Student: How does an antibody grip a surface where lysines and arginines are mixed with acidic side chains and small hydrophobic patches? The target is bacterial large ribosomal subunit protein uL24.

Its sequence: MKKIKIKKDDQVLVIAGKDKGKKGNVIRVITSKNQAVVEGVNISTRHIKARPGVSQTGIVKGESPIHISNLLLVDPETGKSGRAYKKKLEDGSKVRMVKSGRR

The starting antibody Fv: VH: EVQLVESGGGLVQPGGSLRLSCAASGFTFKGYTIDWVRQAPGKGLEWVADVLPGYILTIYNQRFKGRFTLSVDRSKNTLYLQMNSLRAEDTAVYYCARDTSTSNALEYWGQGTLVTVSS VL: DIQMTQSPSSLSASVGDRVTITCKASQDVDDDLAWYQQKPGKAPKLLIYSDGKLHTGVPSRFSGSGSGTDFTLTISSLQPEDFATYYCQQVYDDSGTFGQGTKVEIK

Here is the predicted structure of the unmutated complex.
């Protein structure tokens, strides 16, 4: 189903919301929810309440998940952002490339 | 230097509960996932759940949802796997493992702790 | 869940042989595949991940190739310490599915 996706350690650009314009590295992708945790993005403070099976409670600050539709892949070679695609090499292997927009 | 040490395994009756621990050292939690993977005697590896410990963000194999709960004590650098309503098919060695910095491949593994569910 | 099927389930080989193990995914997993070695009574060890990247300390006789649905682990010259069970794992989606394993035995 999904041909190209954002992966752990990718650099991404936030294109909407309060963090628009920020870049950061992907820490974790949550494929079941189409979300990612991105370093420095969507920082929030949560109060984790005691409940059965929870051994840590209190206040936690850090990056919350953001939907991948708010993110564009940043090409590590060029620094440009855009839609990712795969290019098939002659040996049969594939590499991820970024097709930058006109901007 | 990176170490993961599982504990808390043992013999438990069907329907019982057990809490496994994974003590982590030699790395900072942020940026890594830590997984529980199990292996029944003579069988292959089966993914159970993972957590991003910096945010107590957990993802479960749906086969275990509702019975297994993963939690983190960041002050002790320790993860817990609470297993409830245990069944004979839950008999396995349970490993905790940490991914690489660039992939979800599991780079460091603990030695495992055996859980036996038997009458 | 993405199904991972390894071939063969077991094989017998002699020291010095070239050994090839395949792993097939039920859908495209990009290059998000890992290979592990496991000896009896021990935890698995990571050998190869991503597009054939060799994990630190793994001998160069191990190599991984493939992308999409078909992947291969190759041991170019089998050594006595390589007799073990080998697993592939897709790390493409949250389910993180493992193959059923391939046991490499001494002939």
């Amino acid at each position: 189903m999904k041909k190209i996706k954002i992966k752990k350690d990718d650099q991404v650009l936030v294109i909407a919301g309060k963090d628009k314009g920020k870049k950061g590295n992907v820490i974790r992708v949550i494929t079941s929810k189409n979300q990612a945790v991105v370093e420095g993005v969507n920082i929030s403070t949560r109060h984790i309440k005691a409940r059965p099976g929870v051994s840590q409670t209190g206040i936690v600050k850090g990056e919350s998940p953001i939907h991948i539709s708010n993110l564009l892949l940043v090409d590590p070679e060029t620094g440009k952002s855009g839609r990712a695609y795969k290019k098939k090499l002659e040996d049969g292997s594939k590499v991820r490339m970024v097709k930058s927009g006109r901007r | 230097e990176v170490q993961l040490v599982e504990s808390g395994g043992g013999l438990v009756q069907p329907g019982g509960s057990l809490r496994l621990s994974c003590a982590a050292s030699g790395f900072t939690f942020k940026g890594y996932t830590i997984d529980w993977v199990r292996q029944a005697p003579g069988k292959g590896l089966e993914w159970v759940a993972d957590v991003l410990p910096g945010y107590i963000l957990t993802i479960y194999n749906q086969r275990f949802k509702g019975r297994f709960t993963l939690s983190v004590d960041r002050s002790k650098n320790t993860l817990y796997l609470q297993m409830n309503s245990l069944r004979a098919e839950d008999t396995a060695v349970y490993y905790c493992a940490r991914d690489t910095s660039t992939s979800n491949a599991l780079e460091y593994w603990g030695q495992g702790t055996l859980v036996t569910v038997s009458s | 869940d993405i199904q991972m099927t390894q071939s063969p389930s077991s094989l017998s080989a002699s020291v010095g042989d070239r050994v090839t193990i395949t792993c097939k995914a039920s859908q495209d997993v990009d290059d998000d595949l890992a290979w592990y070695q496991q000896k009896p009574g021990k935890a698995p060890k990571l050998l190869i991940y991503s597009d054939g990247k060799l994990h630190t300390g793994v001998p160069s006789r191990f190599s991984g190739s493939g992308s999409g649905t078909d992947f291969t682990l190759t041991i170019s010259s089998l050594q006595p310490e390589d007799f073990a069970t080998y697993y592939c794992q897709q790390v493409y989606d949250d389910s993180g599915t493992f193959g059923q394993g391939t046991k490499v035995e001494i002939k």

Tutor: Charged groups give up water at an interface and need partners in return, while hydrophobic patches need a matching shape. Every structure and outcome here comes from computational prediction, not measurement. Numbering runs sequentially along each chain, rather than by an antibody scheme.

Student: What does heavy-chain Y55→R + L57→I + light-chain Y92→G do?

Tutor: It gives a poorer predicted binder than the start. Heavy-chain R55 gains a salt bridge to target E63 but leaves G62, and heavy-chain I57 trades target I30 for a backbone hydrogen bond to R28. Light-chain G92 keeps its backbone bond to target K5 but no longer rests against it. Lost packing may outweigh the new bonds.

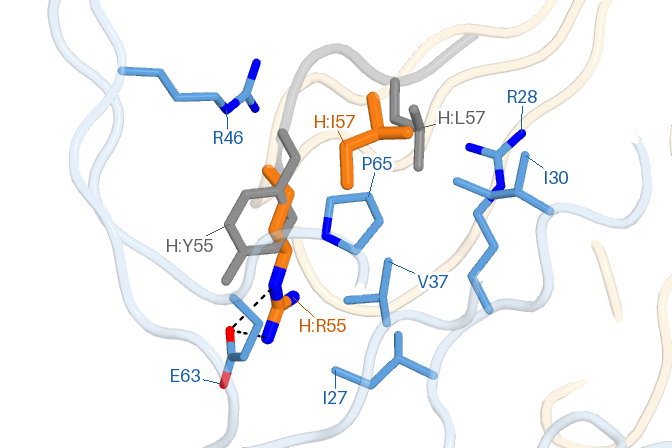
Heavy-chain Y55→R + L57→I near target I30, E63 and P65, with old side chains gray, new ones orange and target residues blue. In every panel, a dashed line is a polar contact in that particular model; the description keeps to bonds found in a majority of the models.

Student: And heavy-chain Y32→L + light-chain D32→P + D94→P?

Tutor: That variant is a far poorer predicted binder, with no reliable placement on the target. Originally, light-chain D32 pairs with target K7, while light-chain D94 pairs with target R28 and hydrogen-bonds to T31 and S32. Proline lacks both the carboxylate and the backbone NH, so it plausibly disrupts these loops.

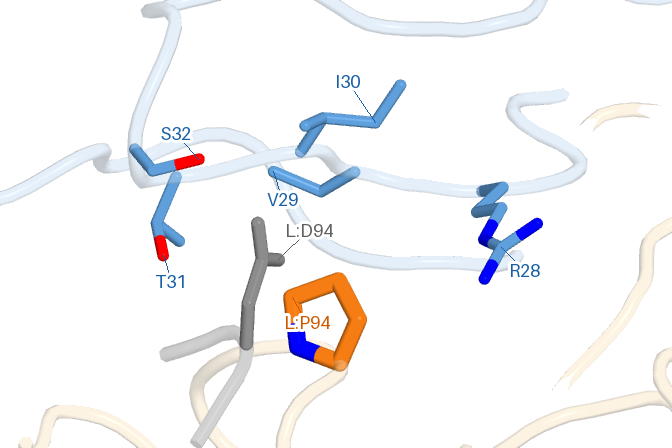
Light-chain D94→P beside target R28, T31 and S32.

Student: What about heavy-chain N104→D + light-chain D30→L?

Tutor: Predicted binding is far poorer, and the arrangement is uncertain. Leucine may sit badly where light-chain D30 forms salt bridges with target K7 and K86. Heavy-chain N104 only grazes target K8 and R28, but its mutation could also contribute.

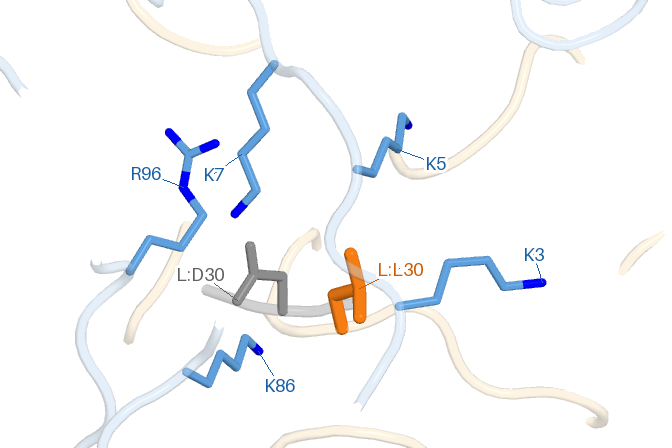
Light-chain D30→L among target K3, K7 and K86.

Student: How does heavy-chain D50→S + Y55→R fare?

Tutor: It is a poorer predicted binder. Serine removes the salt bridge between heavy-chain D50 and target R28, which also loses its pairing with light-chain D94. Heavy-chain R55 reaches target E63 but drops the backbone bond to R46. Leaving target R28 without those acidic partners is a plausible cost.

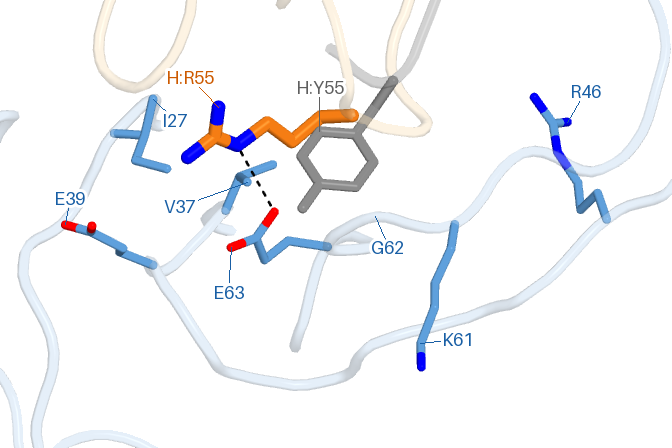
Heavy-chain Y55→R near target I27, R46 and E63.

Student: And heavy-chain T100→D + light-chain D28→Y?

Tutor: The result is a poorer predicted binder. Heavy-chain position 100 keeps its backbone bond to target K8, and light-chain Y28 gains contact with target K2. The salt bridge from light-chain D94 to target R28 disappears, but contacts at the mutated sites do not explain the decline.

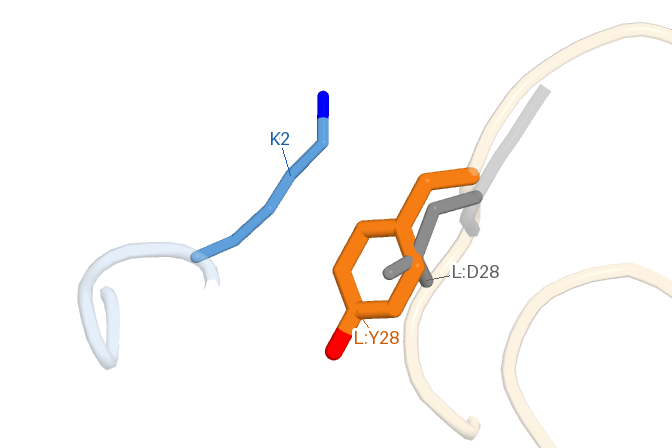
Light-chain D28→Y near target K2, with the old binder overlaid on the new pose.

Student: What happens with heavy-chain G54→A + L57→V + S101→K?

Tutor: This is a better predicted binder and becomes the best design so far. The smaller heavy-chain V57 keeps target P65 and releases I30, while heavy-chain A54 and K101 make little contact. Nearby, heavy-chain K30, L52 and Y55 gain packing against target E39, R28 and V37 respectively, though heavy-chain L52 leaves target I27. The loops may settle more snugly, but no single mutation can take the credit.

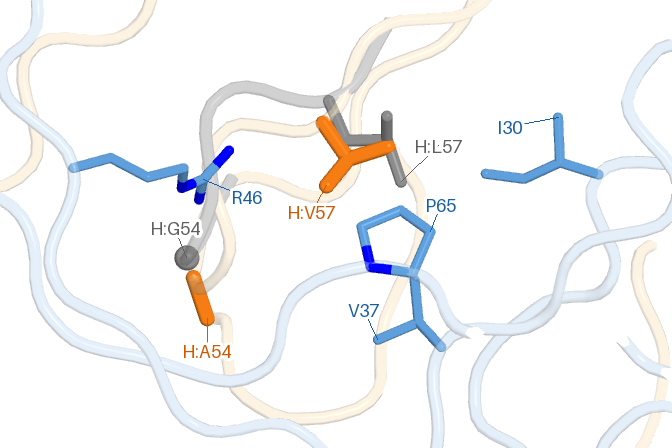
Heavy-chain G54→A + L57→V near target I30, V37 and P65.

Student: Building on that, what does heavy-chain D99→I + K101→M do?

Tutor: It makes a poorer predicted binder. Heavy-chain I99 lies against target K8 but cannot replace the aspartate's salt bridge, and heavy-chain M101 hardly reaches the target. That target lysine probably needs an opposite charge nearby.

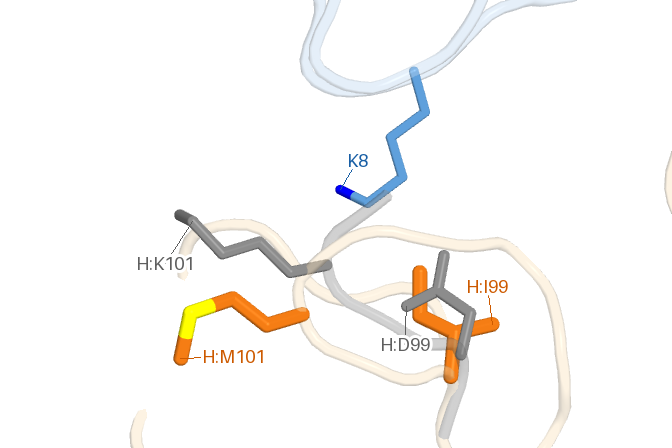
Heavy-chain D99→I + K101→M around target K8.

Student: And heavy-chain L52→I + N104→F?

Tutor: A far poorer predicted binder results, without a dependable pose. Heavy-chain L52 normally nestles against target R28 and V37, and isoleucine branches closer to the backbone. Phenylalanine adds bulk near target K8 and R28. Either could spoil the fit.

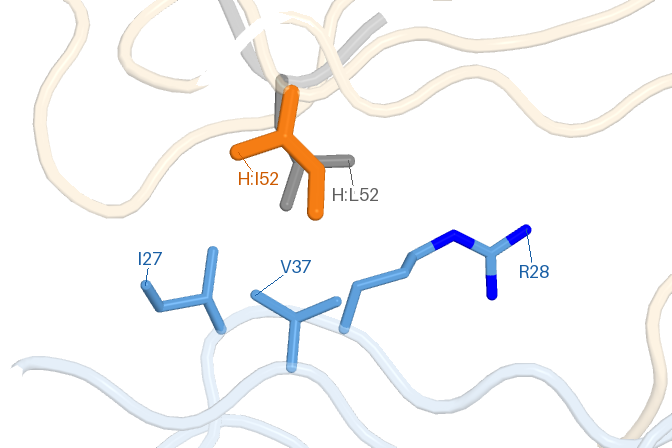
Heavy-chain L52→I beside target I27, R28 and V37.

Student: What about heavy-chain T33→W + light-chain D30→Q + D94→N?

Tutor: It is a far poorer predicted binder, and its contacts cannot be trusted. The amides remove light-chain charges that pair with target K7, K86 and R28, while tryptophan puts a large ring where heavy-chain T33 skims target R28. Charge loss and crowding are both possible causes.

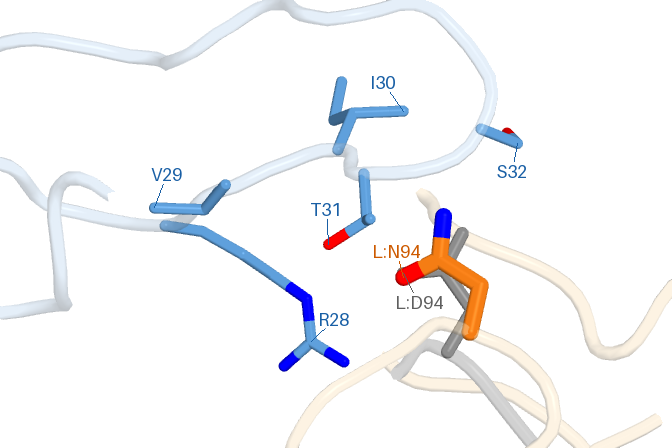
Light-chain D94→N beside target R28, T31 and S32.

Student: How about heavy-chain S103→E + light-chain D32→W?

Tutor: Predicted binding is much poorer, with no convincing complex. A bulky ring replaces light-chain D32, a salt-bridge partner of target K7, and a longer side chain replaces heavy-chain S103 near target K8. There may be too little room for one or both.

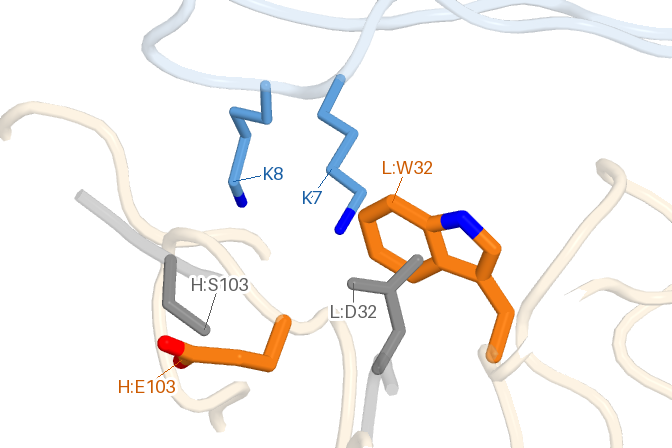
Heavy-chain S103→E + light-chain D32→W near target K7 and K8.

Student: And heavy-chain Y55→H + light-chain Y92→K?

Tutor: That pair yields a poorer predicted binder. Heavy-chain H55 hydrogen-bonds to target E63 but leaves I27. Light-chain K92 loses the tyrosine's packing and backbone bond with target K5, and its positive charge is probably unwelcome beside this lysine-rich stretch.

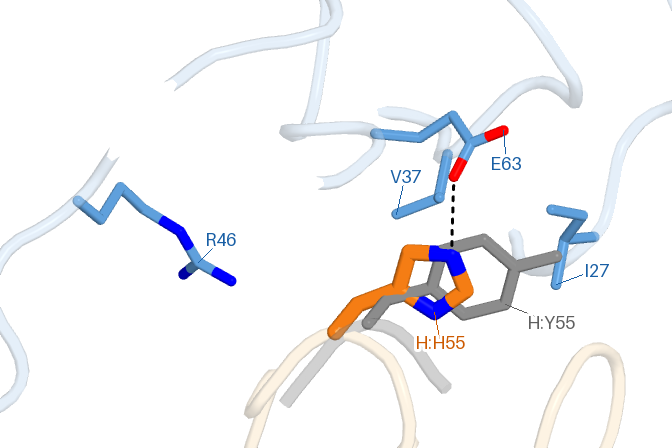
Heavy-chain Y55→H near target I27, V37 and E63.

Student: What comes of heavy-chain S103→L + light-chain D93→K?

Tutor: The variant is a far poorer predicted binder. Heavy-chain L103 still only brushes target K8, while light-chain K93 largely withdraws from target T31, and neighbouring light-chain D94 loses its salt bridge to target R28. These shifts seem modest for such a drop, so reversing a charge near a basic surface may matter too.

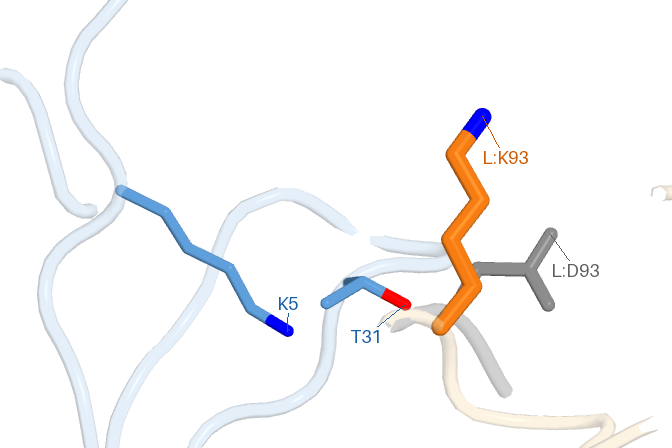
Light-chain D93→K near target K5 and T31.

Student: And heavy-chain G31→L + Y55→G?

Tutor: It is a better predicted binder, and both mutations are carried forward. Heavy-chain L31 exchanges a backbone bond to target K8 for packing against I27 and E39. Heavy-chain G55 gives up the ring's contacts but keeps the backbone bond to target R46, which needs no side chain. New hydrogen bonds join heavy-chain V57 to target R28 and heavy-chain R74 to target K61, so redistributing bulk may let the backbones approach. Light-chain D94 loses its salt bridge to target R28 here too, suggesting that this bridge is dispensable.

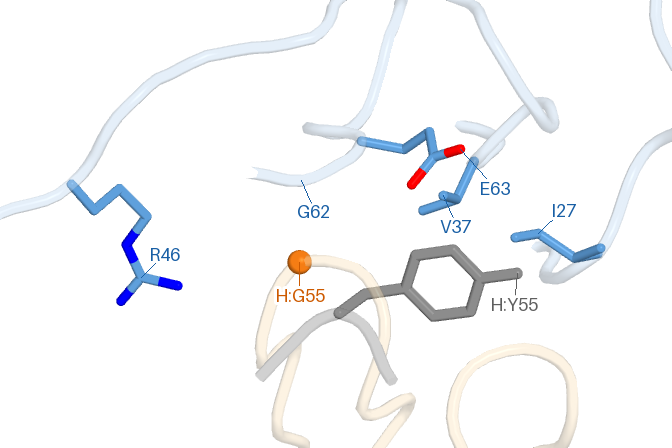
Heavy-chain Y55→G near target V37, R46 and E63.

Student: What does heavy-chain V57→I + light-chain D30→N do?

Tutor: Predicted binding is about the same, so neither mutation is kept. Heavy-chain I57 adds contact with target V37. Light-chain N30 swaps salt bridges to target K7 and K86 for a hydrogen bond to K3. A neutral polar residue appears tolerable there, at least in this combination.

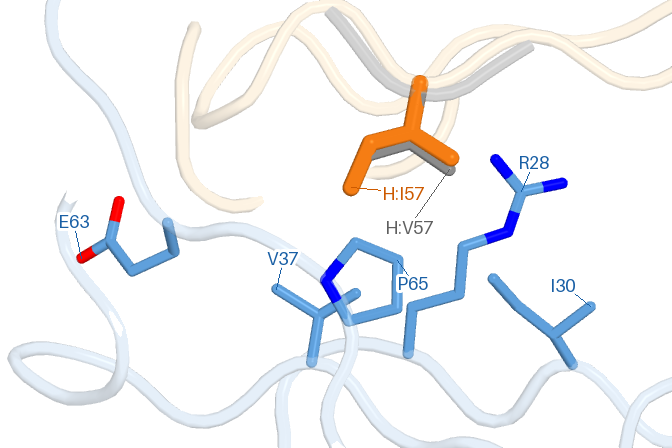
Heavy-chain V57→I near target R28, V37 and P65.

Student: How does heavy-chain K30→R + D99→E fare?

Tutor: The pair makes a better predicted binder, now the best design so far. Heavy-chain R30 forms a salt bridge with target E63, which the lysine scarcely reaches in the preceding design. Heavy-chain E99 retains the bridge to target K8. Both mutations preserve charge and extend reach, which may improve pairing geometry.

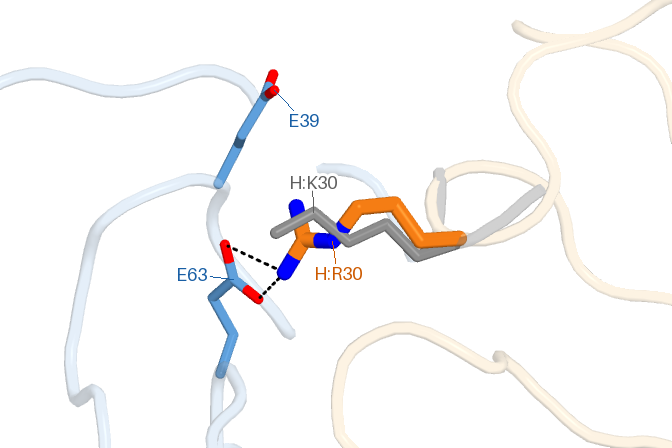
Heavy-chain K30→R near target E39 and E63.

Student: What about heavy-chain V51→A + L52→Y + I56→D?

Tutor: That is a far poorer predicted binder. Heavy-chain D56 gains a salt bridge to target R46 but loses the backbone bond to it and the contact with target V60. Target R28 loses both its packing with heavy-chain position 52 and its backbone bond with heavy-chain V57. A new charge pair apparently cannot replace this loop's close fit.

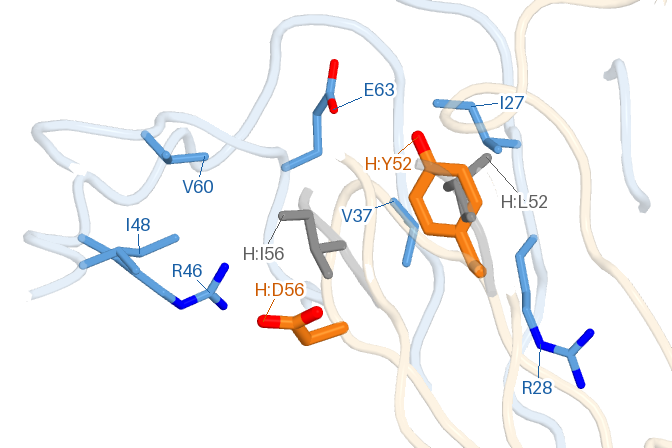
Heavy-chain L52→Y + I56→D among target R28, V37, R46 and V60.

Student: And heavy-chain T33→D + T100→Y?

Tutor: It comes out a poorer predicted binder. Heavy-chain D33 gains salt bridges to target K8 and R28, and heavy-chain Y100 keeps the backbone bond to target K8. However, heavy-chain I59 leaves target R28, and heavy-chain K101 loses its bridge to target D9. The added acid may offer little because both basic residues already have partners.

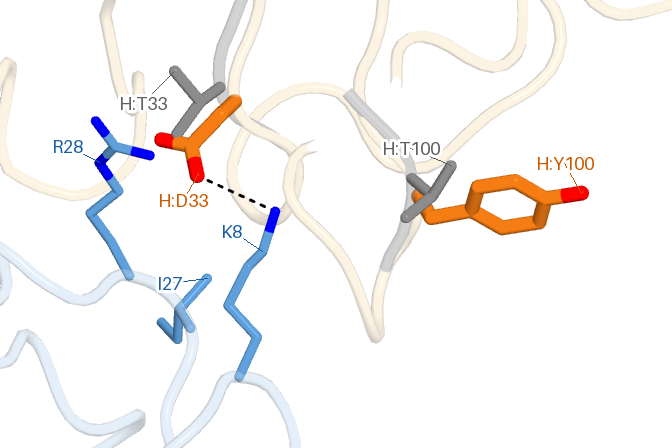
Heavy-chain T33→D + T100→Y near target K8, I27 and R28.

Student: What happens with heavy-chain I56→M + V57→I?

Tutor: It is a comparable predicted binder and is not carried forward. Heavy-chain M56 keeps target V60 and adds I48 and Q56, but loses the backbone bond to R46. Heavy-chain I57 adds target V37. The gains and the loss may cancel.

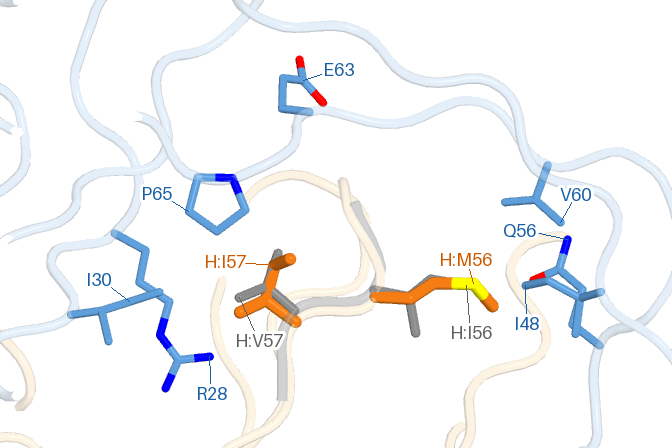
Heavy-chain I56→M + V57→I among target I48, Q56, V60 and P65.

Student: Which design is best overall?

Tutor: The one carrying heavy-chain K30→R + G31→L + G54→A + Y55→G + L57→V + D99→E + S101→K, with the light chain unchanged. It is a far better predicted binder than the start, and its interface is modelled with confidence.

Its sequence: VH: EVQLVESGGGLVQPGGSLRLSCAASGFTFRLYTIDWVRQAPGKGLEWVADVLPAGIVTIYNQRFKGRFTLSVDRSKNTLYLQMNSLRAEDTAVYYCARETKTSNALEYWGQGTLVTVSS VL: DIQMTQSPSSLSASVGDRVTITCKASQDVDDDLAWYQQKPGKAPKLLIYSDGKLHTGVPSRFSGSGSGTDFTLTISSLQPEDFATYYCQQVYDDSGTFGQGTKVEIK

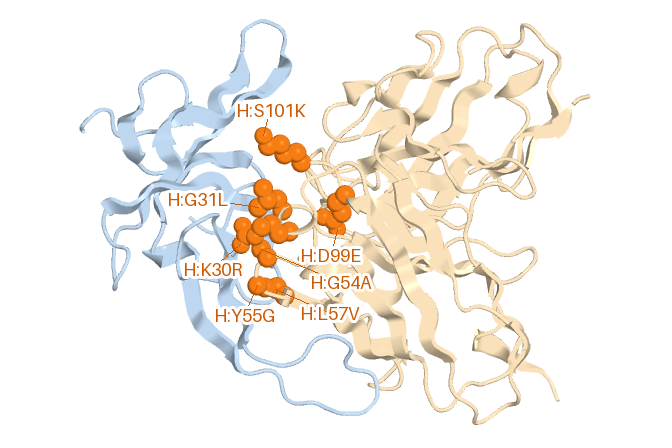
The final complex, with the target pale blue, the binder pale orange and side chains that differ from the start as orange spheres.

Student: So what does this target want from a binder?

Tutor: The predictions favor well-placed charge partners: acids at heavy-chain 50 and 99 for target R28 and K8, and bases at heavy-chain 30 and 101 for target E63 and D9. They favor keeping light-chain D94, hydrogen-bonded to target T31 and S32, and an acidic or possibly neutral polar residue at light-chain 30 among the target's lysines.

They also favor aliphatic side chains: heavy-chain L31 against target E39, and heavy-chain L52, I56, V57 and I59 across target I27, V37, V60, P65 and I30. Glycine can suffice at heavy-chain 55, where the backbone bonds to target R46. Heavy-chain framework residues S71, R74 and Y80 extend the interface along target G53 to Q56, though no variant tests them.

Because the mutations come in groups, the warnings are tentative. The predictions disfavor prolines or added lysines in the contacting light-chain loops, large rings at heavy-chain 33, 52 and 104 or light-chain 32, and new salt bridges that come at the expense of packing and backbone hydrogen bonds.